Engineer: This site on a TetR family transcriptional regulator is mostly helical, with small nonpolar patches lying among acidic and basic side chains. How does a nanobody cover such a surface without burying polar groups unpaired?

The target is: MADGYHHGNLRAAVLEKAAEVIGREGPHALSLRSLAVGLGVSHTAPRHHFGSREGVLNALATEGFRELADRLRAGRESGGDFLDTGVEYVRFATDRPAHFDVMFTPGLLSADDEELNAARTAAFDELRTGVGSLAEEGREVEDAAAALVAGWSIVHGVATLALTGNLDRSGLRSLFEDGDLLAITRRSAGLLFGPRTPGSSGGDRIPESGSPRPE

The starting nanobody is: EVQLVESGGGLVKPGGSLRLSCAASGFRFRYFVMAWFRQAPGKEREFVSAIRASFLTEYARSVKGRFTISRDNAKNSLYLQMNSLRAEDTAVYYCAAEFGPKDEESPESYDYWGQGTLVTVSS

A model of the two together, with the target as the first chain:
């Protein structure tokens, strides 16, 4: 006969429950008491592990930044290009929407939490590494800082529009045949960071003999 | 107050088509993996199809190519278009919701369930 929880897994169980509460109702629904009740544990157990509601939110955000960093690194190390990195950012956001919400909501988190700050830095370092890899793809960039901000703005914007429901309410999602957010991401980011177009087939470029006329 | 309410079930001939709907309320639908399961008399509930918040889809092998899952986040609705129906598709079909992708094919990972809608495929 097995109980629902082991002491070695309580921290993870609290974070999982917190993510569920936030996903269902938003972060304002979260309290240490409701987490304890929902897990069937002592009212003091979450406090011993996290100290406060803010401590739970800091830990959830830390978990989110670590997972994001791991996903971005894994994608790059398995041969993914810069656009694949952008797609993985959005995949993370939709796979872990409660984490994403907390990670990027002003005022929910401590400014001086060392573990959180380290995890955030690690995740942004992976995004920065992604911009650096553009040169390996034949895409030299003159302004790496601007490229980082532009790339992040596109994928963060797509993720945020989707998670707030605004991509759906605006009708913009329906402009894409199956509403596939990852395809939307690749096409949107591809406008700036996609494969270079060979000499255009109808532009002002110096034409080669036999170039077709564009329609 | 979470509710999942299926509709669209009925009697249909083999080779026919049917579209199931599931109206959801009481949670942030757009954050959830949504799925269809089915249960024939005397059998265990089995996975049919799932669609993630990203709209990434999965299908049981027995229905792939014949069934299409879709979602409309503006209407908090899940759909299953069932084409080329066969007698073995006869079952009660259930709408289910799972927070996060955990194990989309396992009924135990789903947090919320509807009451079901009966689909009967017979001549």

Analyst: It has to match both shape and chemistry. Every structure and binding outcome here is predicted, not measured. Each variant is compared with the parent, the best design so far, and substitutions always refer to the binder.

Engineer: In CDR2, F55 rests against target R173 and G179. What does F55K do?

Analyst: It is predicted to be severely damaging, and no reliable pose emerges. Lysine probably gives up useful ring packing while bringing positive charge near the target's arginine.

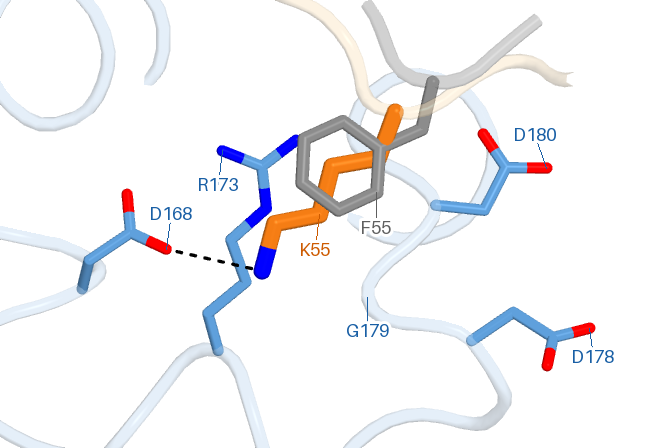
F55K near target R173 and G179, with the old side chain gray, the new one orange and target residues blue. Dashes in these pictures mark polar contacts in a single prediction; the text counts only contacts that most of the models share.

Engineer: And G100L in CDR3, where glycine only grazes target D95?

Analyst: The predicted effect is strongly negative, with no dependable complex. The loop may need glycine's flexibility or lack room for leucine.

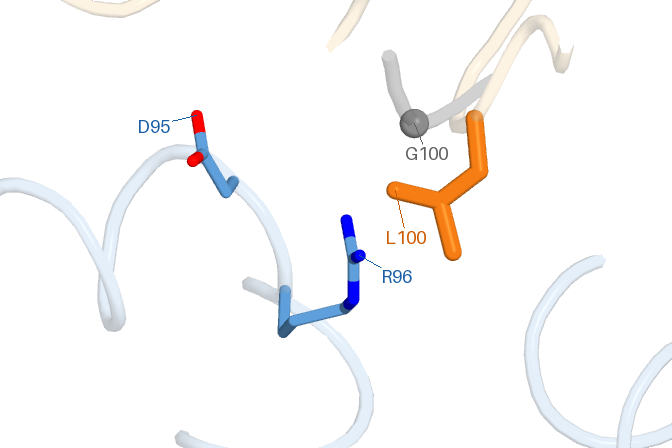
G100L overlaid on the parent's pose, near target D95 and R96.

Engineer: What about R28M+R30Q in CDR1? R28 hydrogen-bonds to the backbone of target I22 and G23 and forms a salt bridge with D101. R30 bonds to target L163's backbone and touches L163 through G165.

Analyst: The pair is far inferior by the score and cannot be placed with confidence. Lost arginine contacts are a plausible cause, but the two substitutions cannot be separated here.

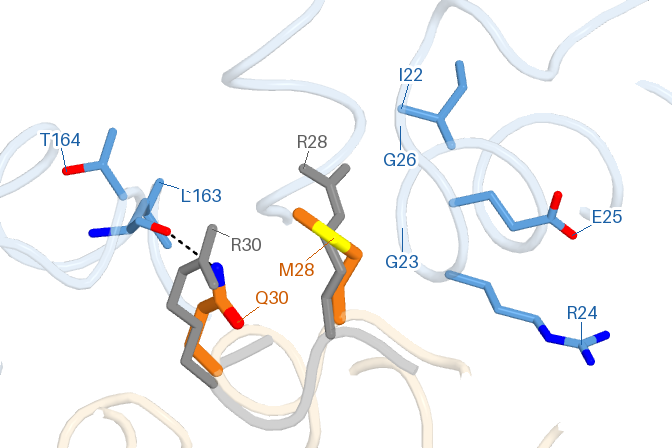
R28M+R30Q with target I22, G23, L163 and T164.

Engineer: How does R28N fare alone, replacing that same partner of target D101?

Analyst: It is predicted to bind much more weakly, again without a settled pose. Asparagine is neutral and probably too short to link the target's backbone to that carboxylate.

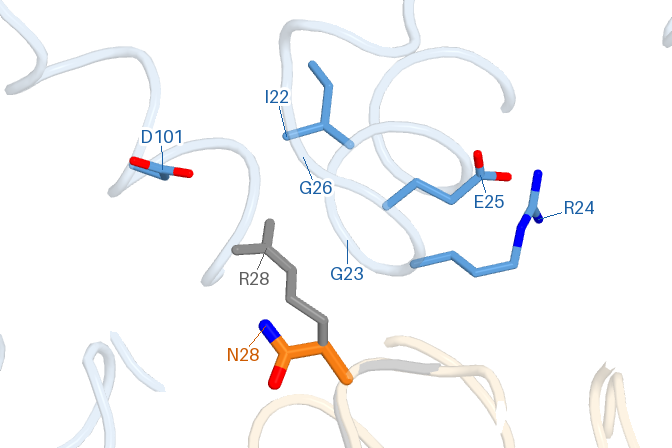
R28N overlaid on the parent's pose, near target I22, G23 and D101.

Engineer: Take F32Y+F99L. F32 skims target G23 and R24, while F99 in CDR3 covers target A19, E20, G23, P97 and A98.

Analyst: This is predicted to be advantageous and becomes the parent. Y32 sits against target G23 and hydrogen-bonds to R24's backbone, while L99 keeps only A19 and G23. Binder Y31 gains a bond to target D101, though binder K102 loses its salt bridge to E20. The added hydroxyl, the smaller leucine or both may help CDR1 settle.

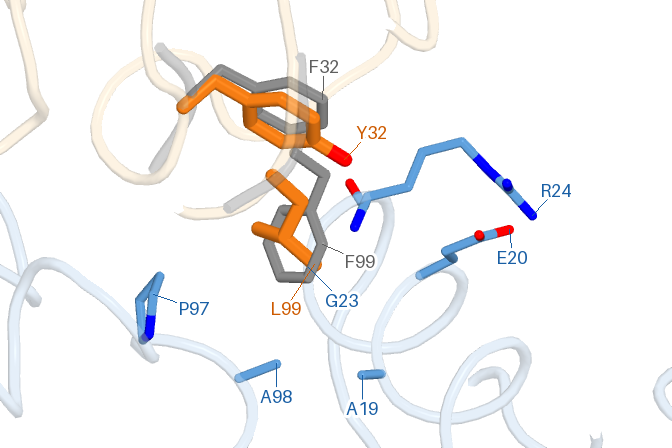
F32Y+F99L with target A19, G23 and R24.

Engineer: What of S54K+F55W? S54 shares a backbone hydrogen bond with target L181 and touches L182, and F55 lies against target R173 and G179.

Analyst: The predicted effect is sharply negative, leaving no trustworthy pose. This turn may not accommodate the extra bulk or charge.

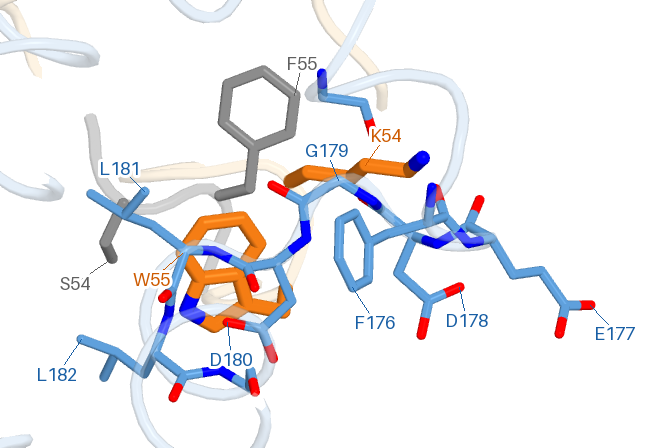
S54K+F55W overlaid on the parent's pose, near target R173, G179, L181 and L182.

Engineer: Next door, A53 nestles against target T94. What happens with A53N?

Analyst: It is far inferior by the score. Asparagine adds a hydrogen bond to T94's backbone, but binder Y31 loses target G23 and binder S54 loses target L182. Fitting the larger group seems to cost more than the bond returns.

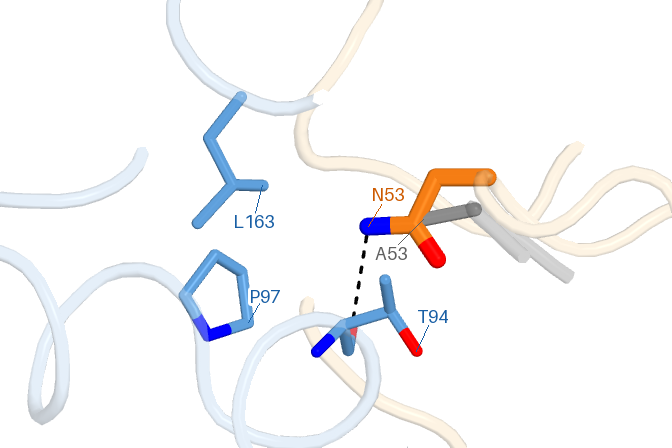
A53N with target T94, P97 and L163.

Engineer: And Y32K+L99F? Y32 contacts target G23 and R24's backbone, and L99 meets target A19 and G23.

Analyst: Binding is predicted to be much weaker, with no convincing complex. Since the starting design has a pose with F99, lysine at 32 is the likelier culprit, though it is not isolated.

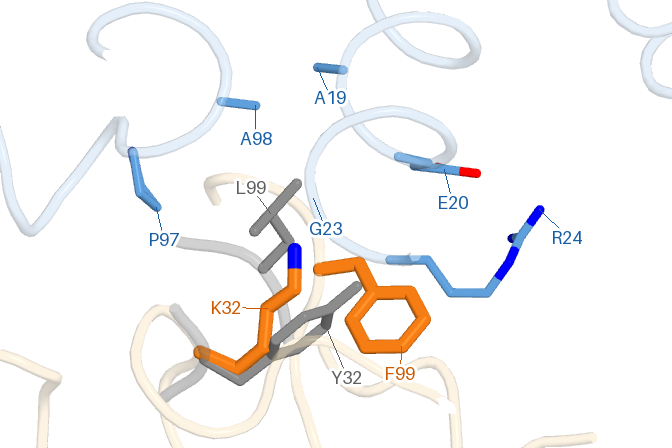
Y32K+L99F overlaid on the parent's pose, near target A19, G23 and R24.

Engineer: R30 bonds to target L163's backbone, touches L163 and T164, and lies near R169. What does R30N do?

Analyst: It is predicted to bind more tightly and is carried forward. N30 keeps the bond and packing with L163, while binder R28 gains a backbone-to-backbone bond with target G23. A short neutral residue probably preserves the useful contact without repelling target R169.

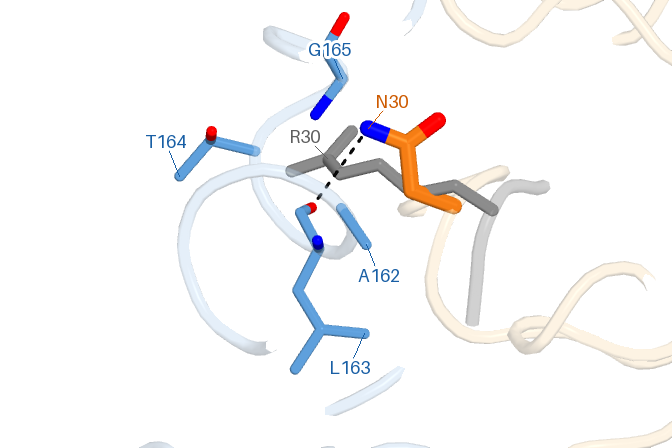
R30N with target A162, L163, T164 and G165.

Engineer: Consider Y31I+A53Q. Y31 lies across target P97, A98, D101 and L163 and hydrogen-bonds to D101. A53 now just brushes target T94.

Analyst: Together they are predicted to be very damaging. I31 touches target G23, P97 and L163 but misses A98 and D101, while Q53 bonds to target T94 and R173. Binder R28 also loses its hold on G23. The missing ring, crowding at 53 or both could be responsible.

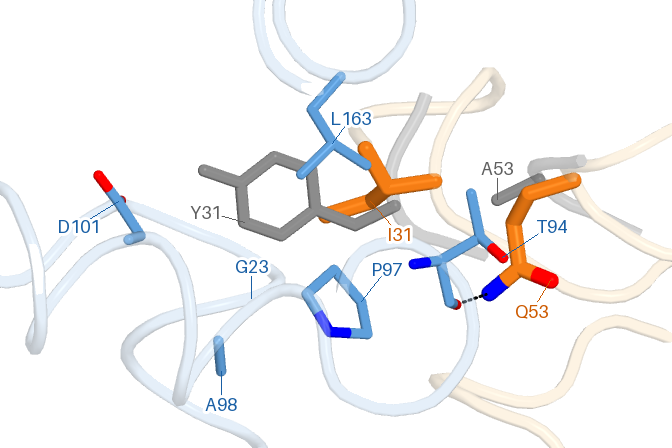
Y31I+A53Q with target T94, P97, A98, D101 and L163.

Engineer: From those same contacts, what about Y31F+A53P?

Analyst: That is predicted to be tolerated, with no real gain, so the parent stays. F31 keeps tyrosine's packing without its hydrogen bond. P53 meets target T94, and its backbone bonds to R173. This suggests that the ring matters more than the hydroxyl, and that a compact residue fits at 53.

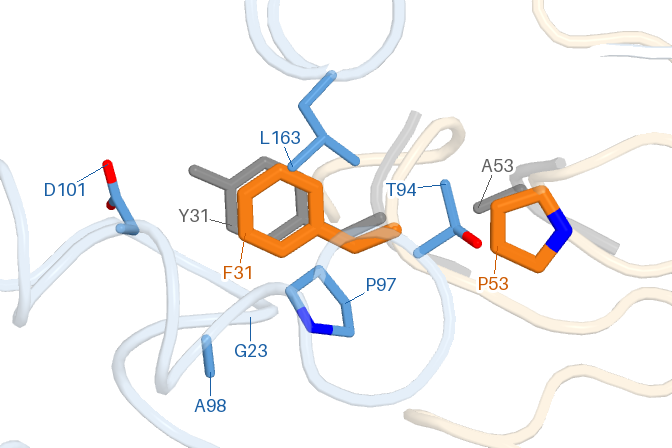
Y31F+A53P with target T94, P97, D101 and L163.

Engineer: And Y31F+E98L, pairing that ring change with a CDR3 glutamate that has no stable target contact?

Analyst: It is about level by the score and is not kept. F31 packs as before, L98 likewise finds no steady partner, and binder N30 loses its bond to target L163. Again the hydroxyl looks dispensable.

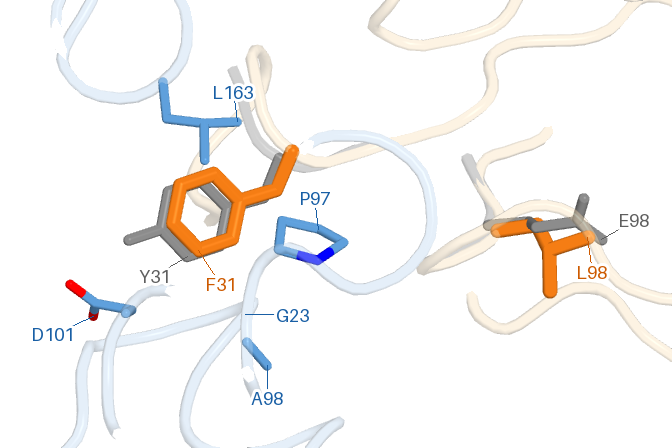
Y31F+E98L with target P97, A98, D101 and L163.

Engineer: How about G26K+R28I? Binder G26 hardly reaches target R24, while R28 engages target I22, G23, R24, G26 and D101.

Analyst: The predicted effect is heavily negative, and the pose is uncertain. Isoleucine cannot reproduce arginine's polar side-chain contacts, which fits the R28N result, although the lysine may contribute.

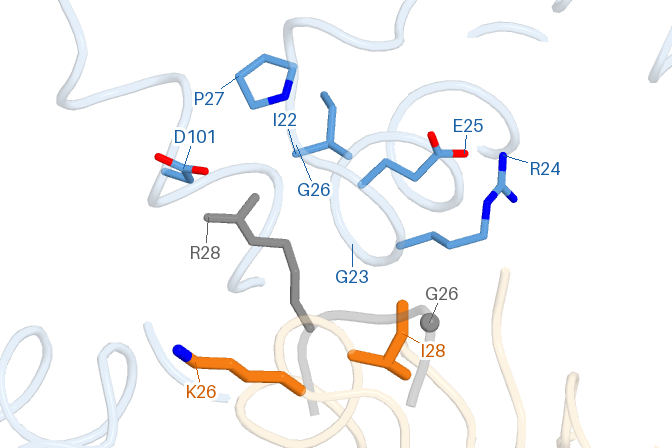
G26K+R28I overlaid on the parent's pose, near target I22, G23, R24 and D101.

Engineer: R28Y+Y31R swaps two residues that both contact target D101. What follows?

Analyst: It is predicted to bind far more weakly. The pose shifts, Y28 merely grazes target G23 and R24, and R31 touches only target P97. Charge and ring apparently each need their own position.

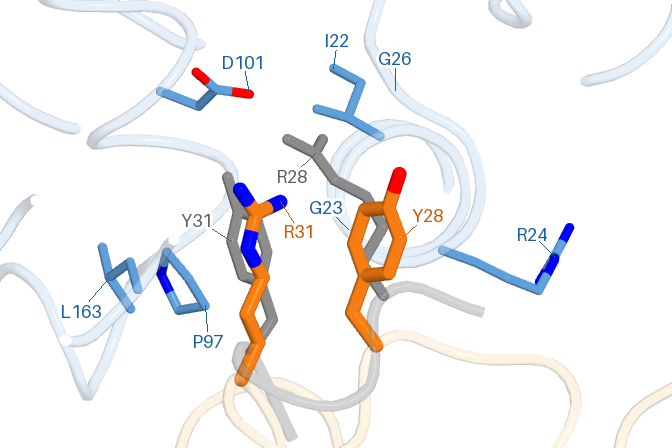
R28Y+Y31R with target G23, R24, P97 and D101.

Engineer: What does N30L+L56F do? N30 bonds to target L163's backbone, and L56 leans on target D180 and L182.

Analyst: It is inferior by the score. L30 makes only glancing contact around L163, and F56 has no lasting partner. Leucine's side chain cannot hydrogen-bond, but the lost packing at 56 may matter too.

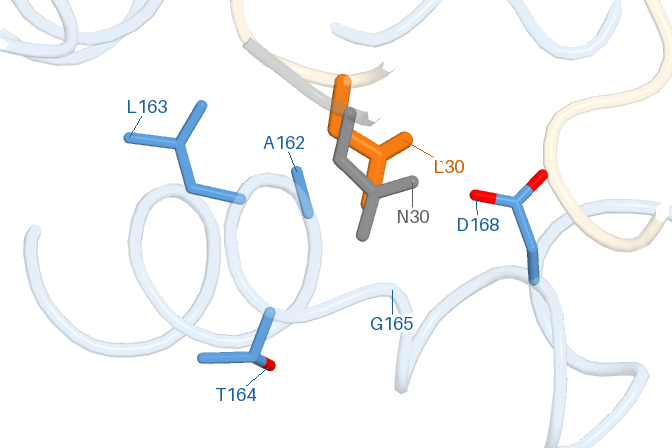
N30L with target A162, L163, T164 and D168.

Engineer: And S54Q? The serine touches target T94 and pairs backbones with L181.

Analyst: It is predicted to be highly damaging. Q54 keeps both contacts and adds a hydrogen bond to T94, so the local contacts do not explain it. Binder Y31 and Y32 lose contacts with target D101 and R24 respectively, hinting that bulk here unsettles CDR1.

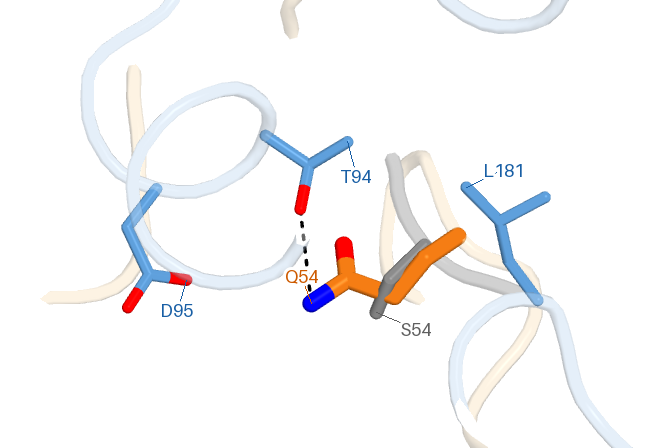
S54Q with target T94, D95 and L181.

Engineer: E104 in CDR3 has no consistent target contact. What about E104T?

Analyst: The predicted effect is neutral, and the parent stands. Threonine makes no steady contact either, which probably explains the indifference.

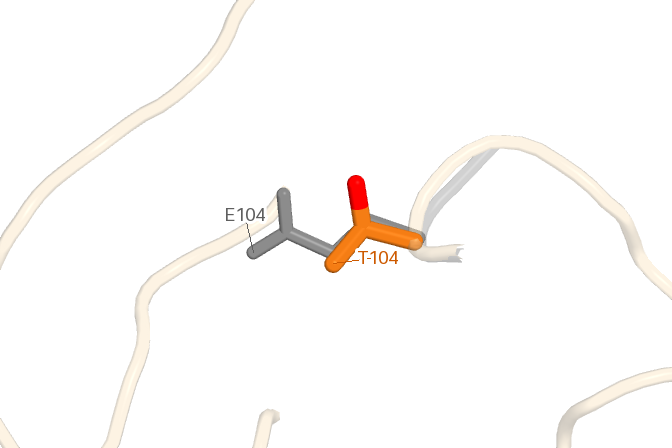
E104T, with no target residue near enough to draw.

Engineer: What about N30S+Y31F? N30 bonds to target L163, and Y31 covers target P97, A98, D101 and L163, bonding to D101.

Analyst: This variant is superior by the score and becomes the parent. S30 keeps the bond to L163's backbone, and F31 keeps the packing. Binder A53, F55 and A74 gain contacts with target T94, L181 and D168 respectively. The other Y31F variants come out level, so serine may be what helps, but it is never tested alone.

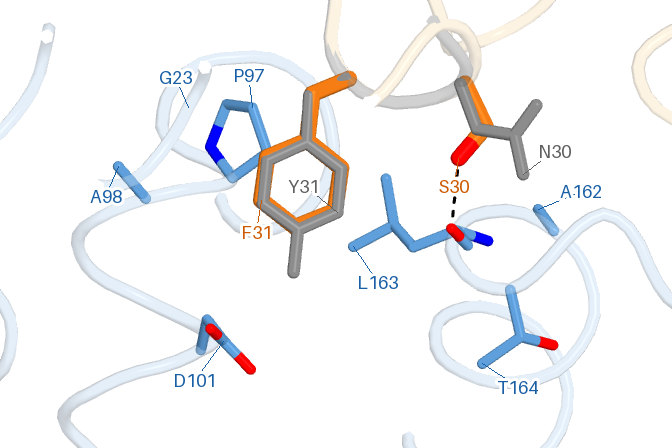
N30S+Y31F with target P97, A98, D101 and L163.

Engineer: Which design is best overall?

Analyst: The one carrying R30S+Y31F+F32Y+F99L, which is far superior to the start by the score and has a confidently predicted interface.

Its sequence is: EVQLVESGGGLVKPGGSLRLSCAASGFRFSFYVMAWFRQAPGKEREFVSAIRASFLTEYARSVKGRFTISRDNAKNSLYLQMNSLRAEDTAVYYCAAELGPKDEESPESYDYWGQGTLVTVSS

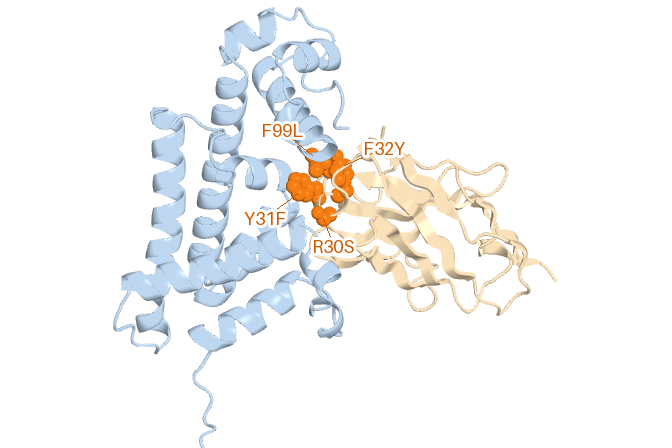
The final complex, with the target pale blue, the binder pale orange and side chains that differ from the start as orange spheres.

Engineer: So what does this target want from a binder?

Analyst: In CDR1, the predictions favor arginine at 28, linking the target's backbone to D101, and a small neutral hydrogen-bonding residue at 30 for target L163. They favor an aromatic ring at 31 over target P97, A98 and L163, and tyrosine at 32 together with leucine at 99 around target G23.

In CDR2, they favor compact residues at 53 and 54 beside target T94 and L181, phenylalanine at 55 against target R173, and probably leucine at 56. They argue against replacing R28, putting lysine at 55 or leucine at 100, and placing amide side chains at 53 or 54, even when those add a hydrogen bond.